A surface made of loops and short strands poses an awkward chemical problem: a binder must cover scattered nonpolar side chains while also satisfying the polar groups between them. The site considered here, on the head-to-tail stopper of Tankvirus, was largely of this kind, mixing leucine, proline and tyrosine with histidine, serine and exposed backbone. It was approached with a helical minibinder of 68 residues. All structures were predicted, and every judgement of binding was computed from their interfaces rather than measured.

The target sequence was: MSTEVPVFPRDGLLGPIEVESVPKVVSAMALTEETADQVIAWIEGVRGLGAACRNSHNVGGNWVEQGIYVPAMPPLKEGQEHTPYSSGIVPAAFGQWIIRGIEDEFYPCDVEVFAKSYRGRSGS

The starting binder was: SALREIIRAVREQEEQVENLGASPRAVRELQRDLEELKRMIANGAPVDVLKDRVREIQQKLFHAILNQ

Here is the predicted structure of the unmutated complex.
Amino acid sequence: MSTEVPVFPRDGLLGPIEVESVPKVVSAMALTEETADQVIAWIEGVRGLGAACRNSHNVGGNWVEQGIYVPAMPPLKEGQEHTPYSSGIVPAAFGQWIIRGIEDEFYPCDVEVFAKSYRGRSGS
Amino acid sequence: SALREIIRAVREQEEQVENLGASPRAVRELQRDLEELKRMIANGAPVDVLKDRVREIQQKLFHAILNQ
């Protein structure tokens, strides 16, 4: 098994290459109506105040909660400009898993995809 | 500290508003919200109230980005 990272090509792509991900341990929380505040607090504890919030809309005079917004891009480095798009904010729906990536990006994952891609660890 | 975190968040929100491609009315509303929040900070409002205002403004920013 190769331990080298493939070199980023400088001239034209020769086509897709096959790669294998390095196994890593990440954290996930289930997003439900009942856990939403805890998921937001979890994300804020890592990314800072306001990094995630509820996705609520008024539809025909009724408030409808659809989930939360999560920052799907890694945090900015020191000195980088904050734009409305810097965090890569995406909506996450109730019924999805929220995964904390290795670069502290947070992203939704459908239950069926999660079941194929992740396993629990001993003592979790 | 909690206050330092709030002040940092407000600075970040100001930068986000400056780079927001929303309508002039939406931008002005967010600018007004940030000015009010700065006054609340200066007047010594409770930390929990300030944090809630940061979150409310951030929600408006996220809605503006995703619903343009």
């Amino acid at each position: 098994m190769s331990t080298e990272v493939p070199v980023f090509p400088r001239d034209g792509l020769l086509g897709p290459i096959e790669v294998e991900s390095v196994p890593k341990v990440v954290s996930a929380m289930a997003l439900t109506e009942e856990t939403a505040d805890q998921v937001i607090a979890w994300i804020e504890g890592v990314r800072g105040l306001g990094a995630a919030c509820r996705n609520s809309h008024n539809v025909g005079g009724n408030w409808v909660e659809q989930g939360i917004y999560v920052p799907a891009m890694p945090p900015l480095k020191e000195g980088q400009e904050h734009t409305p798009y810097s965090s890569g904010i995406v909506p996450a729906a109730f019924g999805q898993w929220i995964i904390r990536g290795i670069e502290d990006e947070f992203y939704p994952c459908d239950v069926e995809v999660f079941a194929k891609s992740y396993r629990g660890r001993s003592g979790s | 500290s909690a206050l330092r975190e709030i002040i940092r968040a407000v600075r970040e929100q100001e930068e986000q508003v400056e780079n927001l491609g929303a309508s002039p009315r939406a931008v002005r509303e967010l600018q007004r919200d940030l000015e009010e929040l700065k006054r609340m900070i200066a007047n010594g409002a409770p930390v929990d109230v300030l944090k809630d205002r940061v979150r409310e403004i951030q929600q408006k920013l996220f809605h503006a980005i995703l619903n343009q």

The binder met the target through its first and third helices. Each step altered the parent sequence, meaning the best design up to that point, and a variant replaced it only if it ranked higher.

The first step, L20F, replaced a binder loop leucine that rested on target Pro84. Owing to this substitution, the predicted complex weakened greatly. Phe20 lay against target His82 and Ser87 instead, and binder Glu5 and Glu15 lost their hydrogen bonds to the target backbone, suggesting that the ring had shifted the first helix.

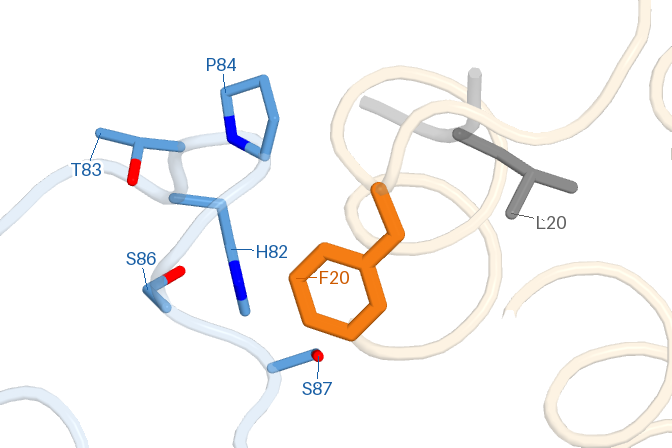
L20F near target His82, Pro84 and Ser87, with the old side chain gray, the new one orange and target residues blue. Here and below, any dashes link polar atoms that lie close in one sampled model; the discussion ignores those that don't recur across predictions.

E15F exchanged a first-helix glutamate that touched target His82 and hydrogen-bonded to its backbone. The prediction amounted to a gain for binding, and the variant became the parent sequence. Phe15 spread across target His82, Thr83 and Pro84, taking over the latter two from binder Gln16. A broad ring laid along this loop probably repaid the lost hydrogen bond.

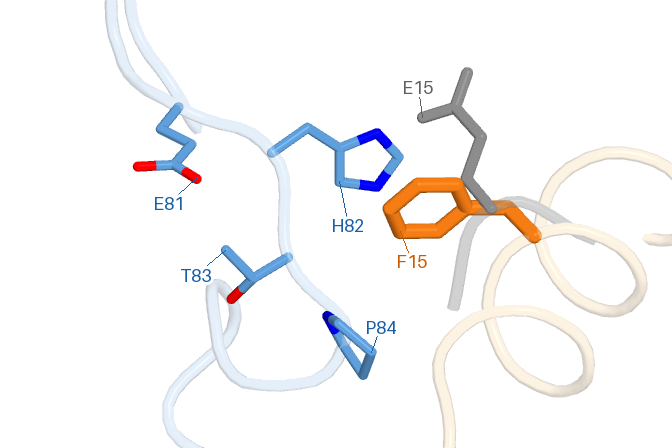
E15F beside target His82, Thr83 and Pro84.

K51F and I65Y were made together in the third helix, where Lys51 had touched target Leu49 and Ile65 target Tyr85. The variant's modelled binding fell far short of the parent's. No reliable placement on the target emerged, so contacts could not explain the result or apportion it between the substitutions.

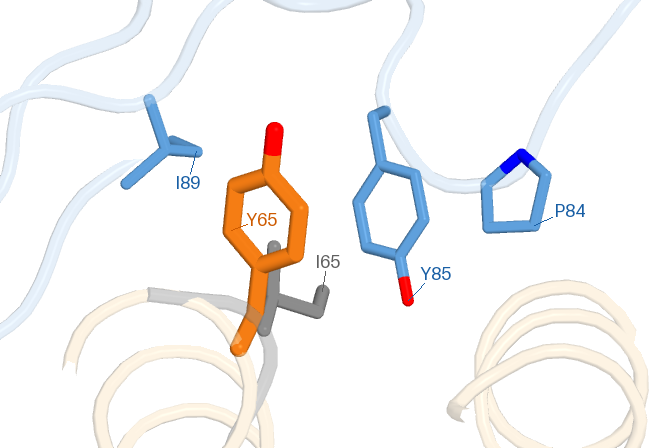
I65Y with target Pro84, Tyr85 and Ile89.

The next step paired K51M, at the lysine beside target Leu49, with Q58L, at a third-helix glutamine lying over target Gly50 and Cys53. Predicted recognition of the target was far poorer than in the parent sequence. The binding arrangement was again uncertain. Both substitutions removed polar groups, but their effects could not be separated.

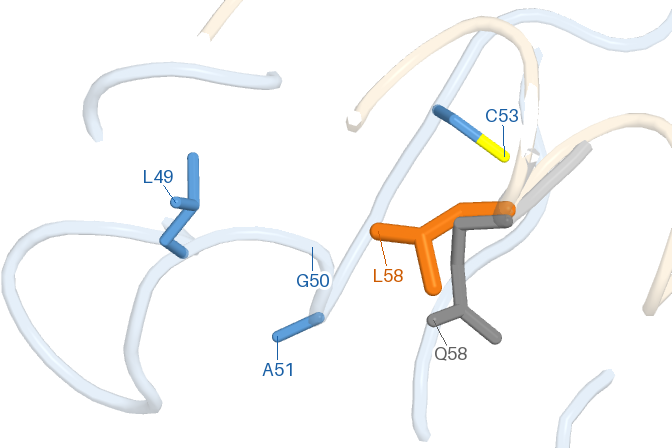
Q58L, overlaid on the parent pose, with target Gly50 and Cys53.

E12D shortened a first-helix glutamate that, in the parent sequence, hydrogen-bonded to target His82. The computed interface was likely worse than the parent's. Asp12 made no lasting contact, and binder Phe15 left target Pro84. Because the charge was preserved, the loss of reach was the probable cause.

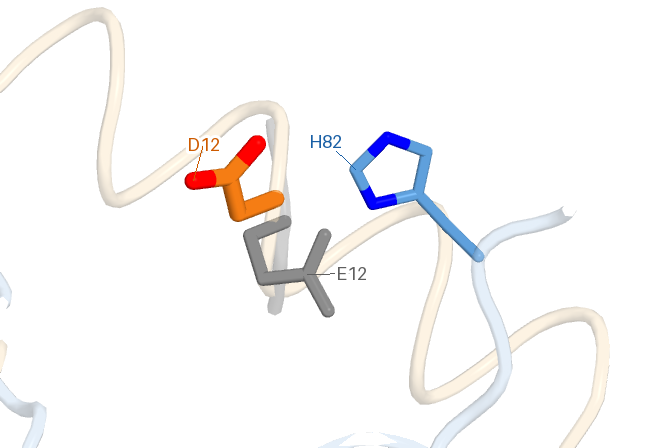
E12D opposite target His82.

E12A and N19A trimmed that same glutamate and a first-helix asparagine resting on target Pro84. The variant's affinity was estimated to be far lower than the parent's. Ala19 still touched the proline, but Ala12 had no stable partner, and binder Phe15 lost target Thr83 and Pro84. The missing bond to target His82 may have loosened the loop contact, although N19A could also have contributed.

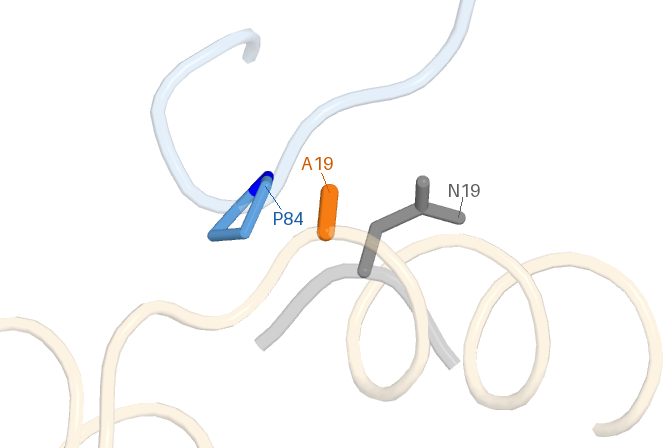
N19A next to target Pro84.

R8H and F15L altered a first-helix arginine that only grazed target Gly48 and Leu49, and the ring spanning target His82 to Pro84. With these substitutions, the modelled complex weakened. His8 found no consistent contact, and Leu15 kept only target His82. Leucine seemed to cover less of the loop than phenylalanine, though its effect was not isolated.

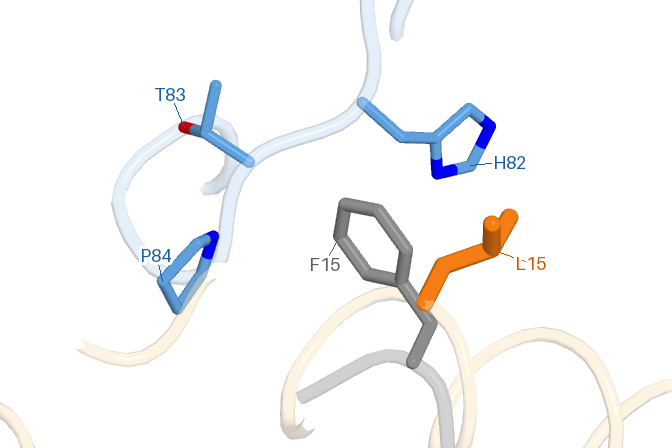
F15L alongside target His82, Thr83 and Pro84.

A9L enlarged a first-helix alanine that sat against target Leu49. The result read as a large loss for predicted binding. Leu9 still met that leucine, but binder Glu5 lost both its packing and its backbone hydrogen bond there, and binder Phe15 parted from target Pro84. The added bulk plausibly pushed the helix out of position.

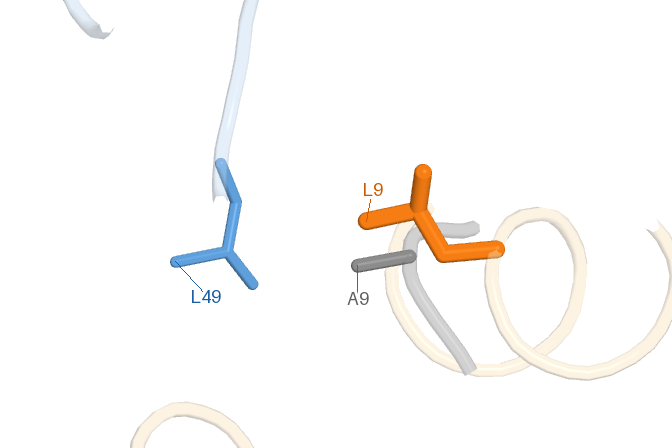
A9L facing target Leu49.

F15N and Q59F changed the ring on the target's His82 loop and a third-helix glutamine that touched target Cys53 and Arg54 and hydrogen-bonded to the backbone and side chain of Ser56. In computed binding, the variant greatly underperformed the parent sequence. Asn15 scarcely reached target His82, while Phe59 lay on target Asn55, Ser56 and Tyr69 without those bonds. Lost loop coverage, lost polar pairing or both could have been responsible.

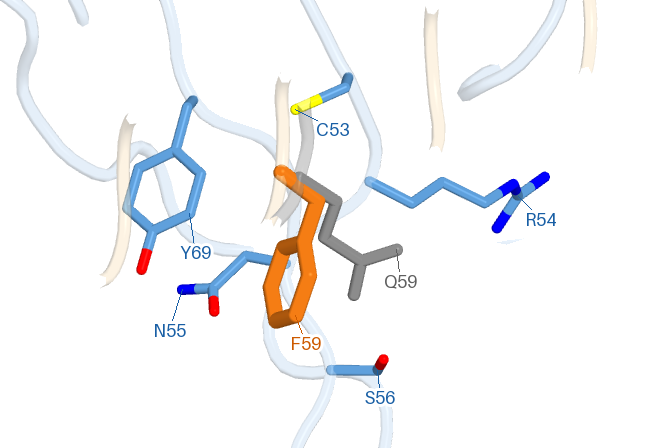
Q59F among target Cys53, Asn55, Ser56 and Tyr69.

F15I and Q59L put aliphatic side chains at the same two positions, replacing the partners of the target's His82 loop and Ser56. Modelled recognition was much poorer than in the parent sequence. Ile15 touched only target His82, and Leu59 met target Cys53 and Tyr69. Hydrogen bonds to target Ser56, His82 and Tyr85 disappeared, and the pair's nonpolar contacts apparently did not compensate.

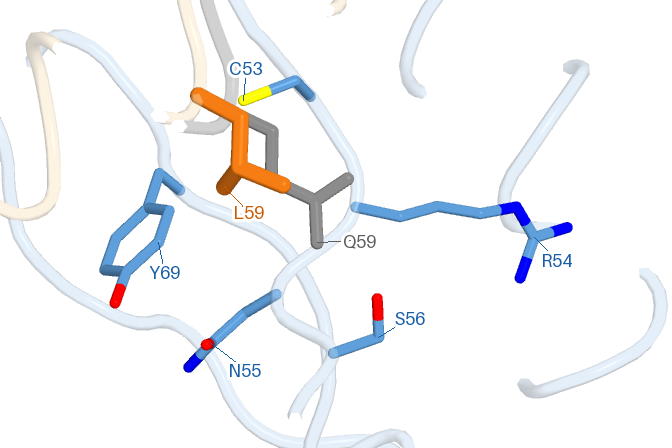
Q59L with target Cys53, Ser56 and Tyr69.

I6K introduced a charge at a first-helix isoleucine in marginal contact with target Leu49. The predicted interface was likely far worse than the parent's. No dependable pose was found, leaving the cause open. One possibility was that the isoleucine supported the binder's own helical packing, which lysine would do poorly.

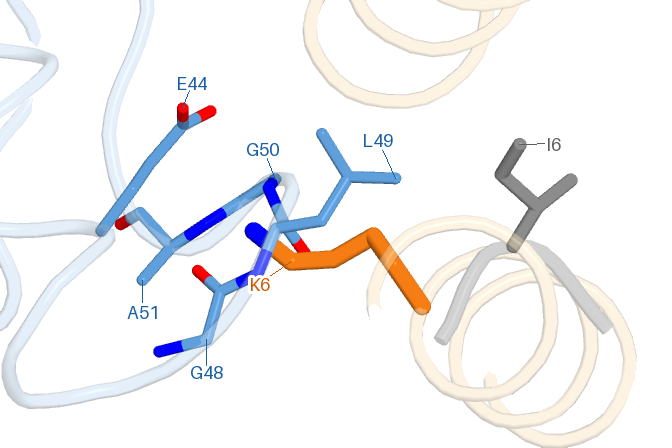
I6K, overlaid on the parent pose, near target Gly48, Leu49 and Gly50.

I65F replaced the third-helix isoleucine adjoining target Tyr85. Affinity was estimated to be much lower than that of the parent sequence. Phe65 touched both target Pro84 and Tyr85, but binder Ala9 lost target Leu49. The larger side chain may have tilted the binder, gaining a local contact at the expense of the overall fit.

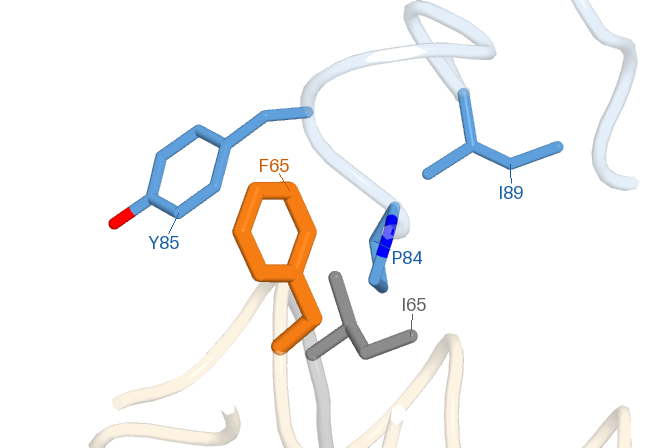
I65F beside target Pro84, Tyr85 and Ile89.

F62Y added a hydroxyl to the third-helix ring seated among target Ala51, Cys53, Tyr69 and Ile89. As a result, the predicted complex weakened. Tyr62 retained those neighbours and hydrogen-bonded to the backbone of target Ala51, while binder Phe15 lost target Pro84. The new bond perhaps failed to repay the cost of taking a hydroxyl out of water.

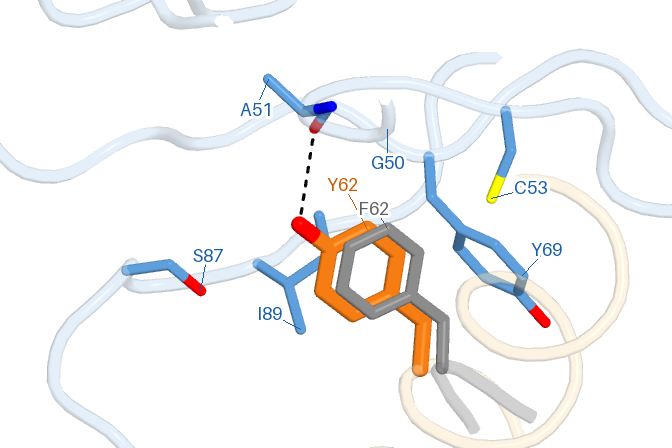
F62Y among target Ala51, Cys53, Tyr69 and Ile89.

E12K reversed the charge of the glutamate bonded to target His82. On the computed evidence, this was a heavy loss for binding. Lys12 merely brushed the histidine, and binder Phe15 again left target Pro84. Every replacement of binder Glu12 had broken both the bond and that ring contact, suggesting that the glutamate held the loop in place.

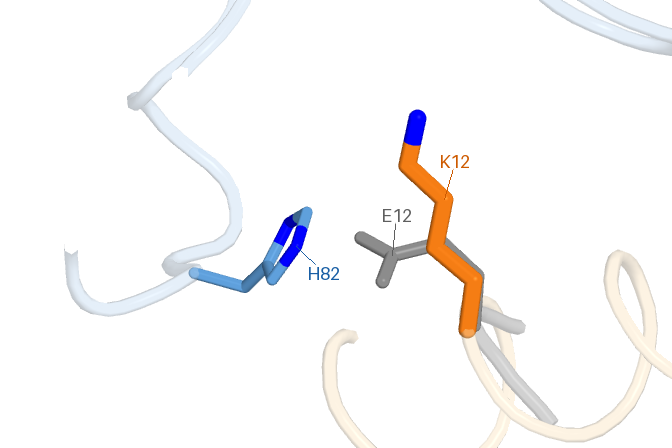
E12K opposite target His82.

F15Y added a hydroxyl to the ring covering target His82, Thr83 and Pro84. The variant's predicted binding trailed that of the parent sequence. Tyr15 touched the histidine and hydrogen-bonded to its backbone but gave up the other two residues, much like the original glutamate. Broad coverage therefore appeared to matter more here than that bond.

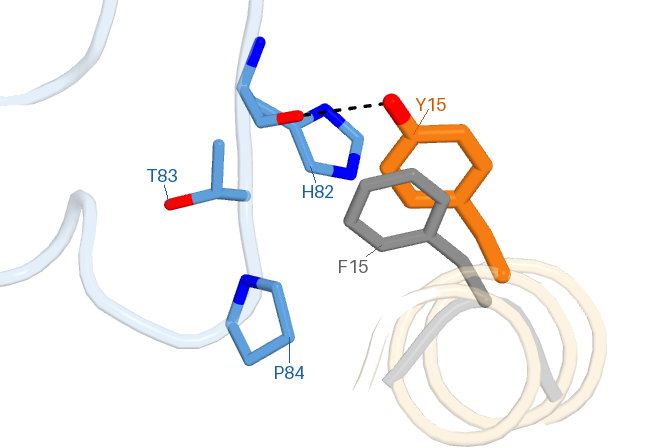
F15Y with target His82, Thr83 and Pro84.

R55H and Q59N were combined in the third helix. Arg55 had formed a salt bridge with target Glu44 and touched Leu49, while Gln59 had contacted target Cys53, Arg54 and Ser56. Predicted recognition improved, and this variant became the parent sequence. His55 hydrogen-bonded to target Glu44 and lay against it, Leu49 and Cys53. Asn59 kept the bonds to target Ser56, and binder Ile6 settled onto target Leu49, although binder Glu5 lost its backbone bond there. Shorter side chains may have allowed a closer fit while keeping their polar partners, but neither substitution could be credited alone.

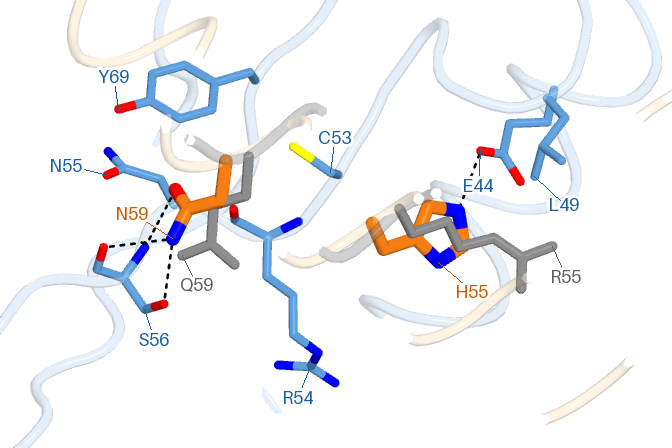
R55H and Q59N with target Glu44, Leu49, Cys53 and Ser56.

E5D shortened the first-helix glutamate lying on target Leu49. The computed interface was likely about equal to that of the parent sequence, which was retained. Asp5 hardly reached the leucine, implying that this contact contributed little.

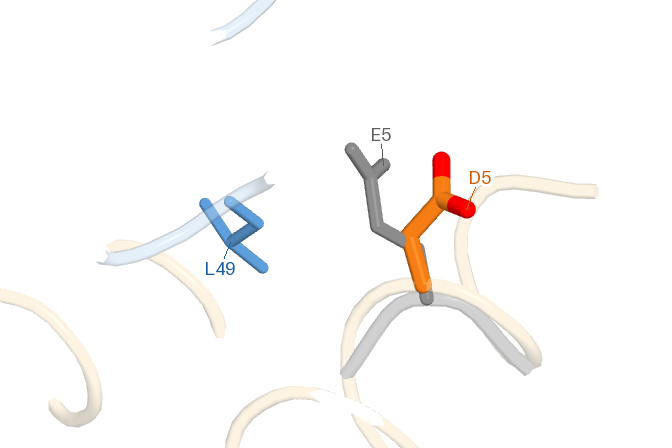
E5D next to target Leu49.

The best design overall carried E15F, R55H and Q59N. Its interface was predicted with confidence and ranked far above that of the starting binder.

Its sequence was: SALREIIRAVREQEFQVENLGASPRAVRELQRDLEELKRMIANGAPVDVLKDRVHEIQNKLFHAILNQ

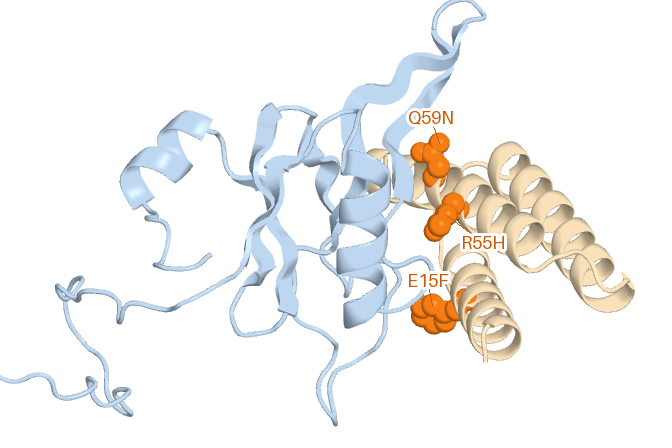
The whole final complex, with the target pale blue, the binder pale orange and the side chains changed by E15F, R55H and Q59N as orange spheres.

Taken together, the predictions favored a binder that engaged three regions of the target. At the loop from target His82 to Tyr85, they preferred phenylalanine at binder position 15, a glutamate long enough to reach the histidine at 12, and isoleucine rather than an aromatic ring at 65. Around target Leu49, they favored a small binder Ala9 and a nonpolar Ile6, with Lys51 and Val54 completing the contact. Along the target strands, they favored a plain phenyl ring at binder position 62, flanked by Gln58 and Leu66, together with the compact polar pair His55 and Asn59 bonding to target Glu44 and Ser56. They disfavored added bulk at binder positions 9, 20 and 65, hydroxyls on the rings at 15 and 62, and lysine at 6 or 12, and a new local contact often came with a poorer predicted fit elsewhere.